# Substitutions in a minibinder against a carboxymuconolactone decarboxylase-like protein

The target is a bacterial protein containing a carboxymuconolactone decarboxylase-like domain. Its site combines helices bearing aromatic, methionine and charged side chains with loops near both ends of the chain.

Target sequence: MIQIKEQDIPPGYYEKLMVVENYLKEIPIEIGLLELIRLRVSQLNKCAYCVDMHHKELRNTGETELRLASLCVWQETPYFNEKERLILQFTEELTILKDHSIGQSLLDNLGRFFTKNEICQLTLAIAQINTWTRLMRAFSFTPGNYQVKNHHQ

Starting 68-residue minibinder: NRPLTNEEIKADIREAIDALRANAGTEQAEQVRQIAFSLIMFLMMVYSIEKQPEVRALMKELMELVRQ

Predicted structure:
């Protein structure tokens, strides 16, 4: 029976993904918003490793336990502001693809908070975590060992 | 919370490298590899290593050891 573990991923594989990650680290979008996107995609694509990782990283930005627990039903809660709700809608529409393109009204509303460059950068952030969740889920990498690295106050 | 310094990250990577070497072929090897992989994921997605050549070199060494 074939089992693929973290050490079986070929040389160069992660390095190519890291090129995109290095770009995303330099964009003017806050780390809390990036981690919100990453956690939501992780939930939608059902990647256990990714949920563990991005839950911990989002919590480290100062998130409340209620917002973290409620992200999977964000539409039904008052816990996310207008900017966050637009990002979450965009994230979901670019993750669960339908038979139609992104609606103009969503793009116009995003434009109230983001420049055109930033909207493009959001698409790359969403696409990149979609790639990660598919790769990590394909081989069922074990969640639980991810550790946030920082000094606690 | 505050960001880790480059010296703190380098120390963490060296510790992971040492742990991988010390536990190679033991029953702990898989758990140590999983912890090292966690650090690799942090370095790839969270920590800014692009202009940190010593961190990048240590990360490359860590990634090669995880494959063993």
């Amino acid at each position: 029976m074939i089992q693929i573990k973290e050490q079986d991923i070929p040389p160069g594989y992660y390095e190519k993904l890291m090129v995109v990650e290095n770009y995303l680290k330099e964009i003017p979008i806050e780390i809390g918003l990036l981690e919100l996107i990453r956690l939501r995609v992780s939930q939608l694509n059902k990647c256990a490793y990714c949920v563990d990782m991005h839950h911990k990283e989002l919590r480290n930005t100062g998130e409340t336990e209620l917002r973290l627990a409620s992200l999977c039903v964000w539409q039904e809660t008052p816990y996310f502001n207008e900017k966050e709700r637009l990002i979450l809608q965009f994230t979901e529409e670019l993750t669960i693809l339908k038979d139609h393109s992104i609606g103009q009204s969503l793009l116009d509303n995003l434009g109230r908070f983001f420049t055109k460059n930033e909207i493009c950068q959001l698409t790359l952030a969403i696409a990149q975590i979609n790639t990660w969740t598919r790769l990590m889920r394909a081989f069922s990498f074990t969640p639980g060992n991810y550790q946030v690295k920082n000094h606690h106050q | 919370n505050r960001p880790l310094t480059n010296e703190e990250i380098k120390a963490d990577i060296r510790e992971a490298i040492d742990a991988l070497r010390a536990n190679a072929g033991t029953e702990q090897a898989e758990q140590v590899r999983q912890i090292a992989f966690s650090l690799i994921m942090f370095l790839m997605m969270v920590y800014s290593i692009e202009k940190q050549p010593e961190v990048r070199a240590l990360m490359k060494e860590l990634m090669e050891l995880v494959r063993q």

No measurements stand behind the structures or binding outcomes here; all are predictions.

The binder's second helix supplies most of the interface, with Phe37, Met41, Met44 and Met45 lying against a target surface that includes Tyr14, Tyr49, Met53 and Trp132. Each round alters the current lead, the best design so far, beginning with this one.

## Round 1: V46K

Does the V46K variant bind at least as well as the starting design?

Prediction: Yes, it is expected to surpass it, and it becomes the current lead.

Binder Val46, at the end of the second helix, rests against target Glu57. Lysine keeps that contact and adds a salt bridge. Giving the acid an opposite charge probably explains the gain, which comes even though binder Met41 and Met44 lose some packing.

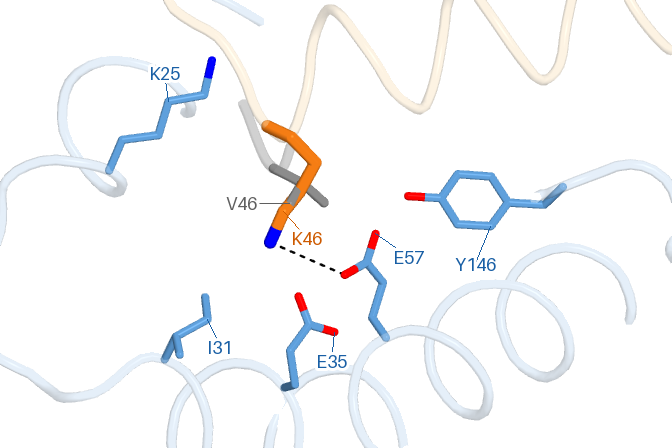
V46K near target Glu57 and Tyr146, with the old side chain gray, the new one orange and target residues blue. Dashes in these pictures mark polar contacts in a single prediction; the discussion ignores those that don't recur across predictions.

## Round 2: L4P and R67I

Would you expect L4P with R67I to loosen the binder's hold?

Prediction: Yes, the modelled hold loosens, and the pair is dropped.

In the binder's opening loop, proline at position 4 keeps leucine's contact with target Lys149 but loses Asn150. In the third helix, Arg67 hydrogen-bonds to the backbone of target Ile9 and touches Pro11. Isoleucine instead lies against target Ile9 and Tyr14, and its side chain cannot supply that bond. Either loss could matter.

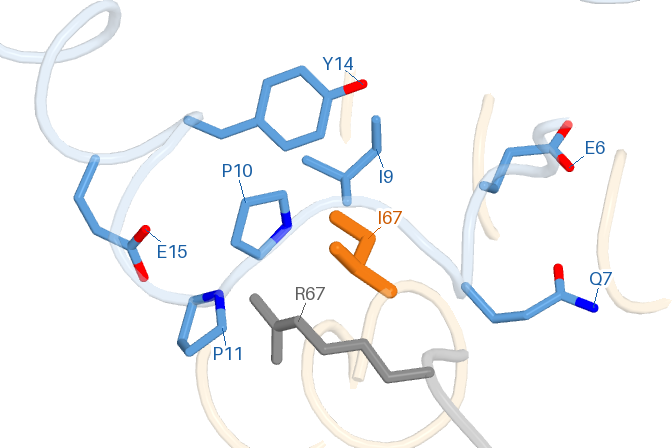
R67I beside target Ile9, Pro11 and Tyr14.

## Round 3: S38H and F42N

Would S38H with F42N be worth keeping for binding purposes?

Prediction: No, computed binding declines sharply, so the current lead stands.

Both positions lie in the binder's second helix. His38 keeps serine's hydrogen bond to target Tyr49 but loses contact with Asn145 and Tyr146. Asn42 bonds to the backbone of target Gln147 while giving up phenylalanine's contact with Val148. Binder Phe37 also loses target Tyr49 and Met136, suggesting that the pair unsettles the helix's hydrophobic packing.

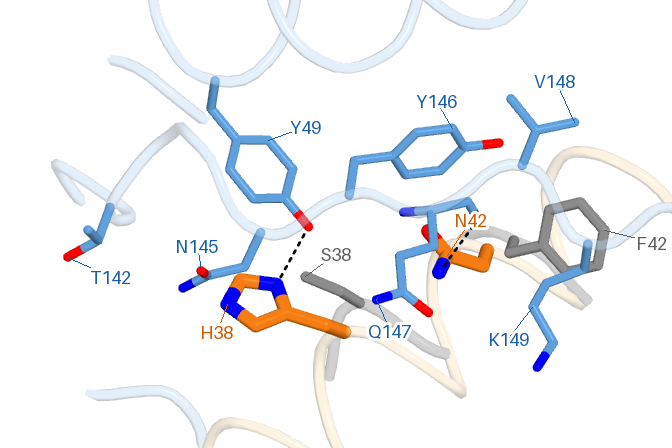
S38H and F42N among target Tyr49, Tyr146, Gln147 and Val148.

## Round 4: E30W and M44Y

Does E30W with M44Y favor binding or disfavor it?

Prediction: The pair is expected to disfavor it and is set aside.

In the second helix, Trp30 removes a negative charge from beside target Glu6 but hardly reaches that residue. Binder Tyr44 retains methionine's contact with target Met18 and its backbone bond to Lys25, yet loses Tyr14. A rigid ring may fit here less well than flexible methionine, though the two effects cannot be separated.

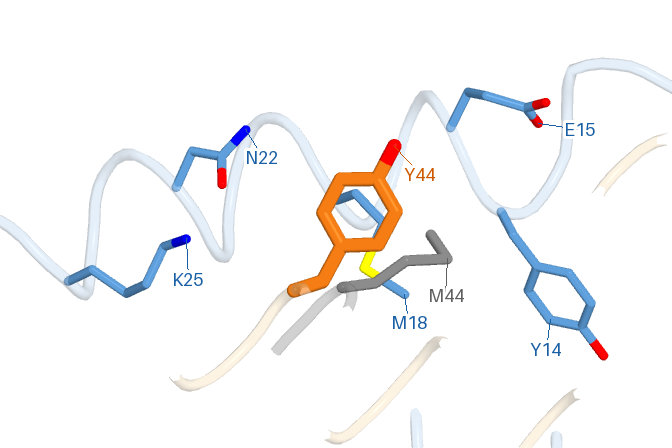
M44Y near target Tyr14, Met18 and Lys25.

## Round 5: R2K and M45F

In which direction, if any, does binding move with R2K and M45F?

Prediction: Upward. Modelled binding improves, and both join V46K in the current lead.

Binder Lys2 preserves the backbone pairing with target His151, though arginine's additional hydrogen bond goes. In the second helix, Phe45 touches target Glu21 and Met53, whereas methionine also reaches Met18 and Trp132. These contacts do not explain the gain. The ring may fill its space better, but neither substitution is tested alone.

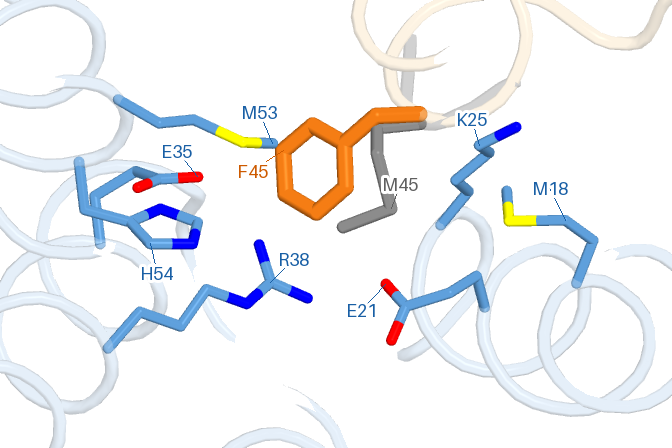
M45F among target Met18, Glu21, Arg38 and Met53.

## Round 6: F45Q and R67M

Does F45Q with R67M improve binding, or is it a liability?

Prediction: It is a large predicted liability, and neither substitution is kept.

Binder Gln45 still touches target Met53 but loses Glu21, and puts a polar amide where a broad nonpolar ring sits in the current lead. Binder Met67 trades arginine's bond to the target Ile9 backbone for packing against Ile9 and Tyr14. Losing the ring and losing the bond may both contribute.

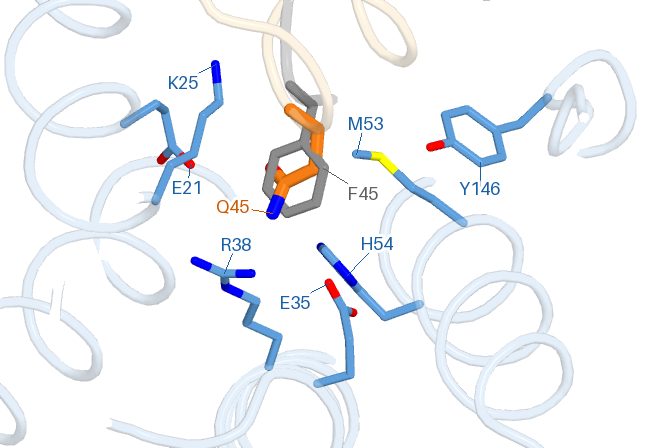
F45Q near target Glu21, Arg38 and Met53.

## Round 7: F42Y and K46H

Does a variant with F42Y and K46H at least match the current lead?

Prediction: No, its computed binding falls short, so it is discarded.

Binder Tyr42 keeps phenylalanine's packing and adds a hydrogen bond to the backbone of target Lys149. Binder His46 replaces the salt bridge to target Glu57 with a hydrogen bond. Histidine is mostly uncharged at neutral pH, making it a plausibly poorer partner for the acid, although tyrosine may also carry a cost.

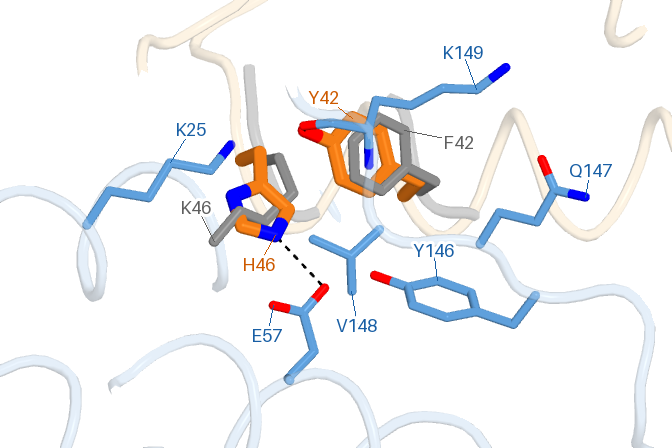
F42Y and K46H beside target Glu57, Tyr146 and Lys149.

## Round 8: P3R and F42Y

Would P3R with F42Y weaken the binder's grip?

Prediction: Yes, the expected grip weakens, and the current lead stays.

Binder position 3, in the opening loop, only grazes target His151 as either residue. Binder Tyr42 again bonds to the target Lys149 backbone, while binder Lys2 loses packing against target His151. Two setbacks sharing F42Y cast suspicion on tyrosine, perhaps because its hydroxyl must shed water to fit, but they do not isolate it.

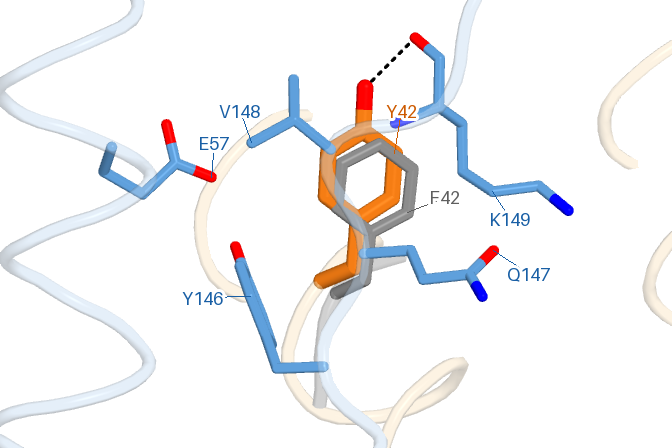
F42Y against target Tyr146, Val148 and Lys149.

## Round 9: F45D and R67K

If F45D and R67K are adopted, do they earn their place?

Prediction: No, modelled binding drops steeply, and both are rejected.

Binder Asp45 forms a salt bridge with target Arg38 but also sits near Glu21, Glu35 and Glu57. Repulsion from these target acids, together with loss of the ring, probably outweighs the attraction. Binder Lys67 keeps arginine's charge, yet loses the bond to target Ile9 and scarcely meets the surface.

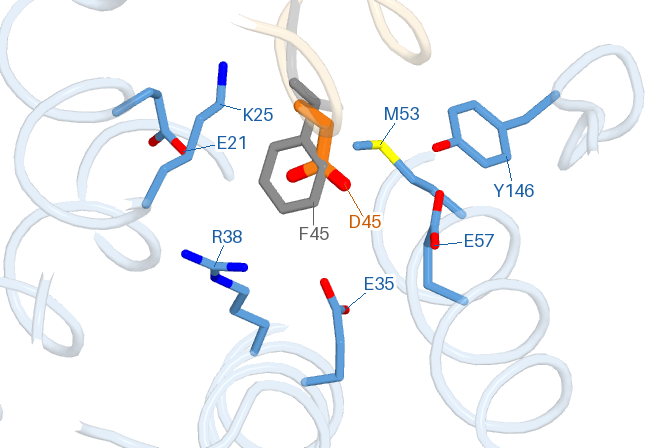
F45D among target Glu21, Glu35, Arg38 and Glu57.

## Round 10: E50S

Does E50S help binding or hinder it?

Prediction: It is expected to hinder it, so the binder keeps Glu50.

From the loop after the second helix, Glu50 hydrogen-bonds to target Asn22. Serine appears too short to span that gap. This lone substitution suggests that the bond is useful, and extra packing by binder Met41 does not seem to compensate.

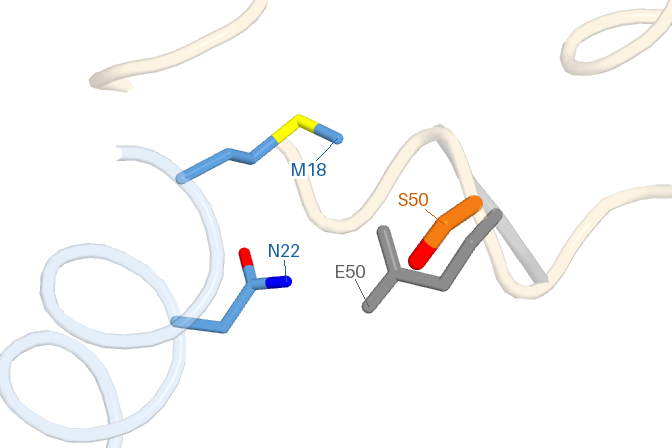
E50S near target Met18 and Asn22.

## Round 11: E30N and R33E

Which way, if either, do E30N and R33E shift binding?

Prediction: Far downward. Computed binding deteriorates greatly, and the pair is dropped.

In the current lead's second helix, Glu30 touches target Lys5 near Glu6, and Arg33 lies against target Gln7. The variant cannot be placed reliably on the target, so its contacts are unknown. Reversing the charge at binder position 33 near target Glu6 could be harmful, but that is conjecture.

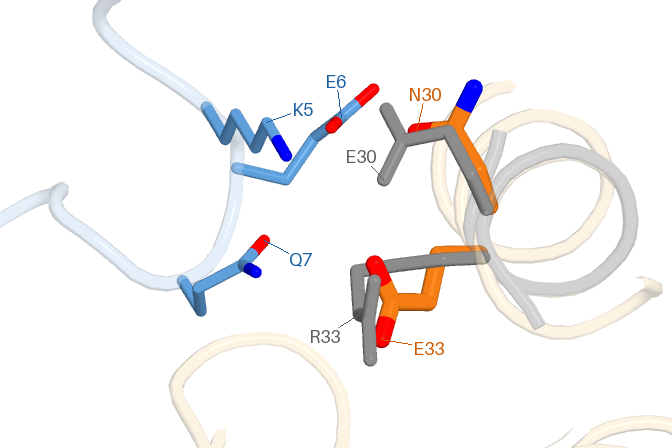
E30N and R33E with target Lys5, Glu6 and Gln7.

## Round 12: E8Y and F45N

Is E8Y with F45N an asset to binding or a liability?

Prediction: The pair is a modelled liability and is not carried forward.

In the first helix, Tyr8 touches target His151 without glutamate's hydrogen bond, and binder Lys2 loses its backbone pairing there. Binder Asn45 gains a bond to target Glu57 but loses contact with Glu21. Once more a polar replacement for Phe45 accompanies a decline, consistent with a preference for nonpolar bulk.

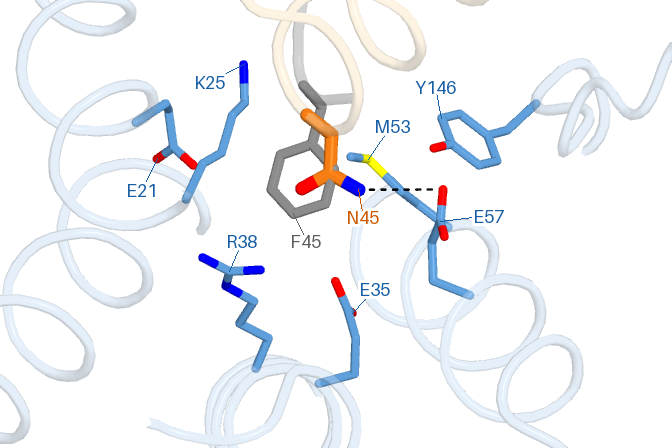
F45N near target Glu21, Met53 and Glu57.

## Round 13: E30Q and F42Q

Does the variant with E30Q and F42Q clear the bar set by the current lead?

Prediction: Yes, its expected binding is better, and it becomes the current lead.

Binder Gln30 replaces a like-charge encounter with hydrogen bonds to target Glu6 and Gln7. Binder Gln42 stays against target Tyr146 and Val148 while bonding to the backbones of both Gln147 and Lys149. Asparagine and tyrosine each make only part of that pattern, so glutamine's length and amide may suit this loop. Either substitution could be responsible for the gain.

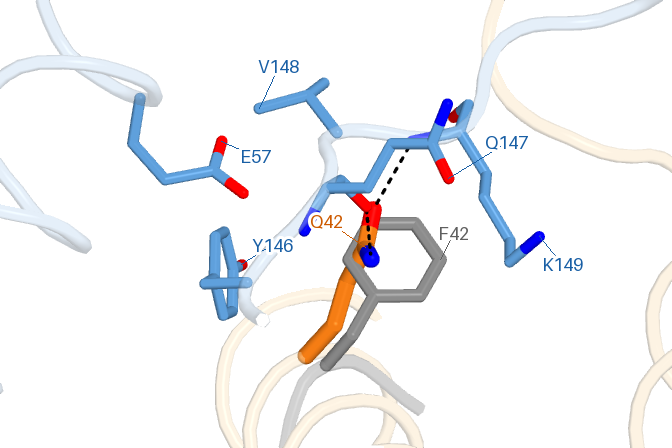
F42Q beside target Tyr146, Gln147, Val148 and Lys149.

## Round 14: S48D and V66L

Would you expect S48D with V66L to slacken the hold on the target?

Prediction: No, the computed hold is about the same, and the current lead is retained.

Binder Ser48, in a loop, only brushes target Lys25 and Glu26. Aspartate brings a like charge near Glu26 without evident cost, perhaps because water screens it. Position 66, in the binder's third helix, hardly reaches target Glu6 and Gln7 as valine or leucine.

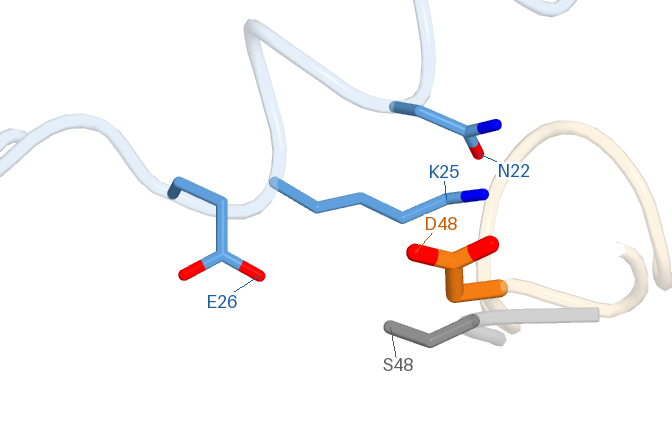
S48D near target Asn22, Lys25 and Glu26.

## Round 15: E50D and V66L

Are E50D and V66L worth adopting for binding?

Prediction: Not especially. Modelled binding barely changes, and neither is kept.

Binder Asp50 loses glutamate's packing against target Asn22 but preserves the hydrogen bond, while binder Leu66 remains peripheral. Set beside E50S, this suggests that reaching Asn22 with a bond matters more than which acid does so.

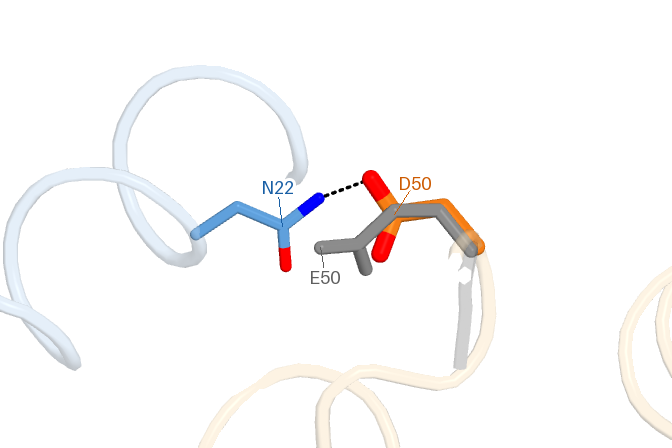
E50D beside target Asn22.

## Round 16: S48D

On its own, does S48D favor binding or disfavor it?

Prediction: Neither, it seems. Expected binding holds level, so the binder keeps Ser48.

Aspartate again lies near target Glu26, and binder Glu50 picks up contact with target Met18. With S48D neutral alone, round 14 is unlikely to conceal large opposing effects.

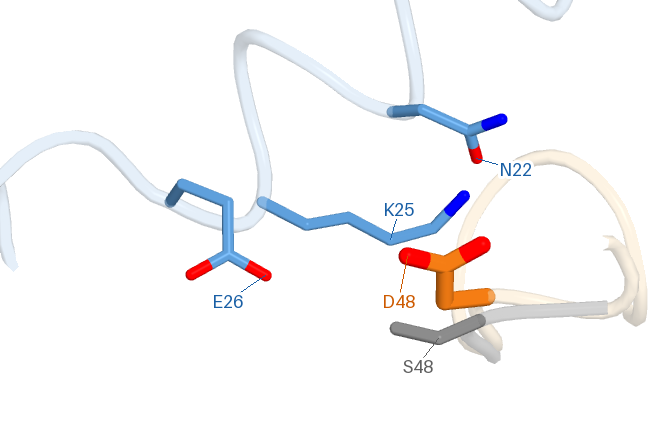
S48D with target Asn22, Lys25 and Glu26.

## Round 17: Q42K and M63E

What is the direction of any binding change with Q42K and M63E?

Prediction: Downward. Computed binding deteriorates, and the current lead stands.

Binder Lys42 keeps contact with target Tyr146 but loses Val148 and glutamine's bonds to the loop backbone. In the third helix, Met63 touches target Glu15, whereas Glu63 lies against target Tyr14, a probably unrewarding place for a charge. The binder's first residues also lose bonds to target Asn60 and His151, so the cost may be shared.

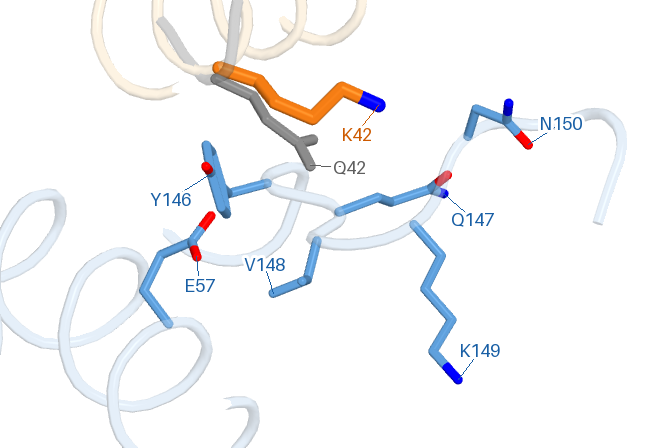
Q42K near target Tyr146, Gln147, Val148 and Lys149.

## The final design and what the target wants

The best design overall comes from round 13 and carries R2K, E30Q, F42Q, M45F and V46K. It is predicted to bind far better than the start, with a confidently modelled interface.

Final sequence: NKPLTNEEIKADIREAIDALRANAGTEQAQQVRQIAFSLIMQLMFKYSIEKQPEVRALMKELMELVRQ

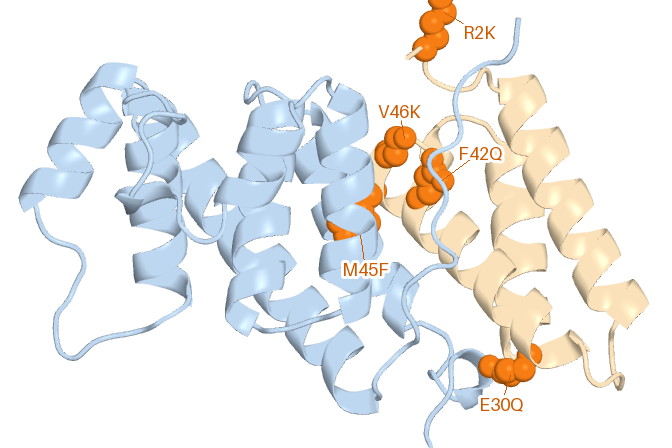
The final complex, with the target pale blue, the binder pale orange and side chains that differ from the start as orange spheres.

The predictions favor a second helix with a hydrophobic face. Binder Phe37, Met41, Met44 and Phe45 together cover target Tyr14, Met18, Tyr49, Met53 and Trp132, although positions 37 and 41 are never varied. Around this face, they favor well-matched polar groups: lysine at 46 for target Glu57, an acid at 50 that reaches target Asn22, glutamine at 30 for target Glu6 and Gln7, and glutamine at 42 for the target's loop backbone. The preferences at 46 and 50 draw on single substitutions, while the others rest on pairs.

The predictions also favor keeping binder Arg33, Arg67 and the opening loop's backbone pairing with target His151. Subject to the same caution about pairs, they argue against polar residues at binder position 45, tyrosine, asparagine or lysine at 42, histidine at 38 or 46, and tyrosine at 44. Positions 48 and 66 tolerate the changes tried. A new hydrogen bond or salt bridge does not ensure better predicted binding, and looks most useful when it preserves packing and suits the surrounding charges.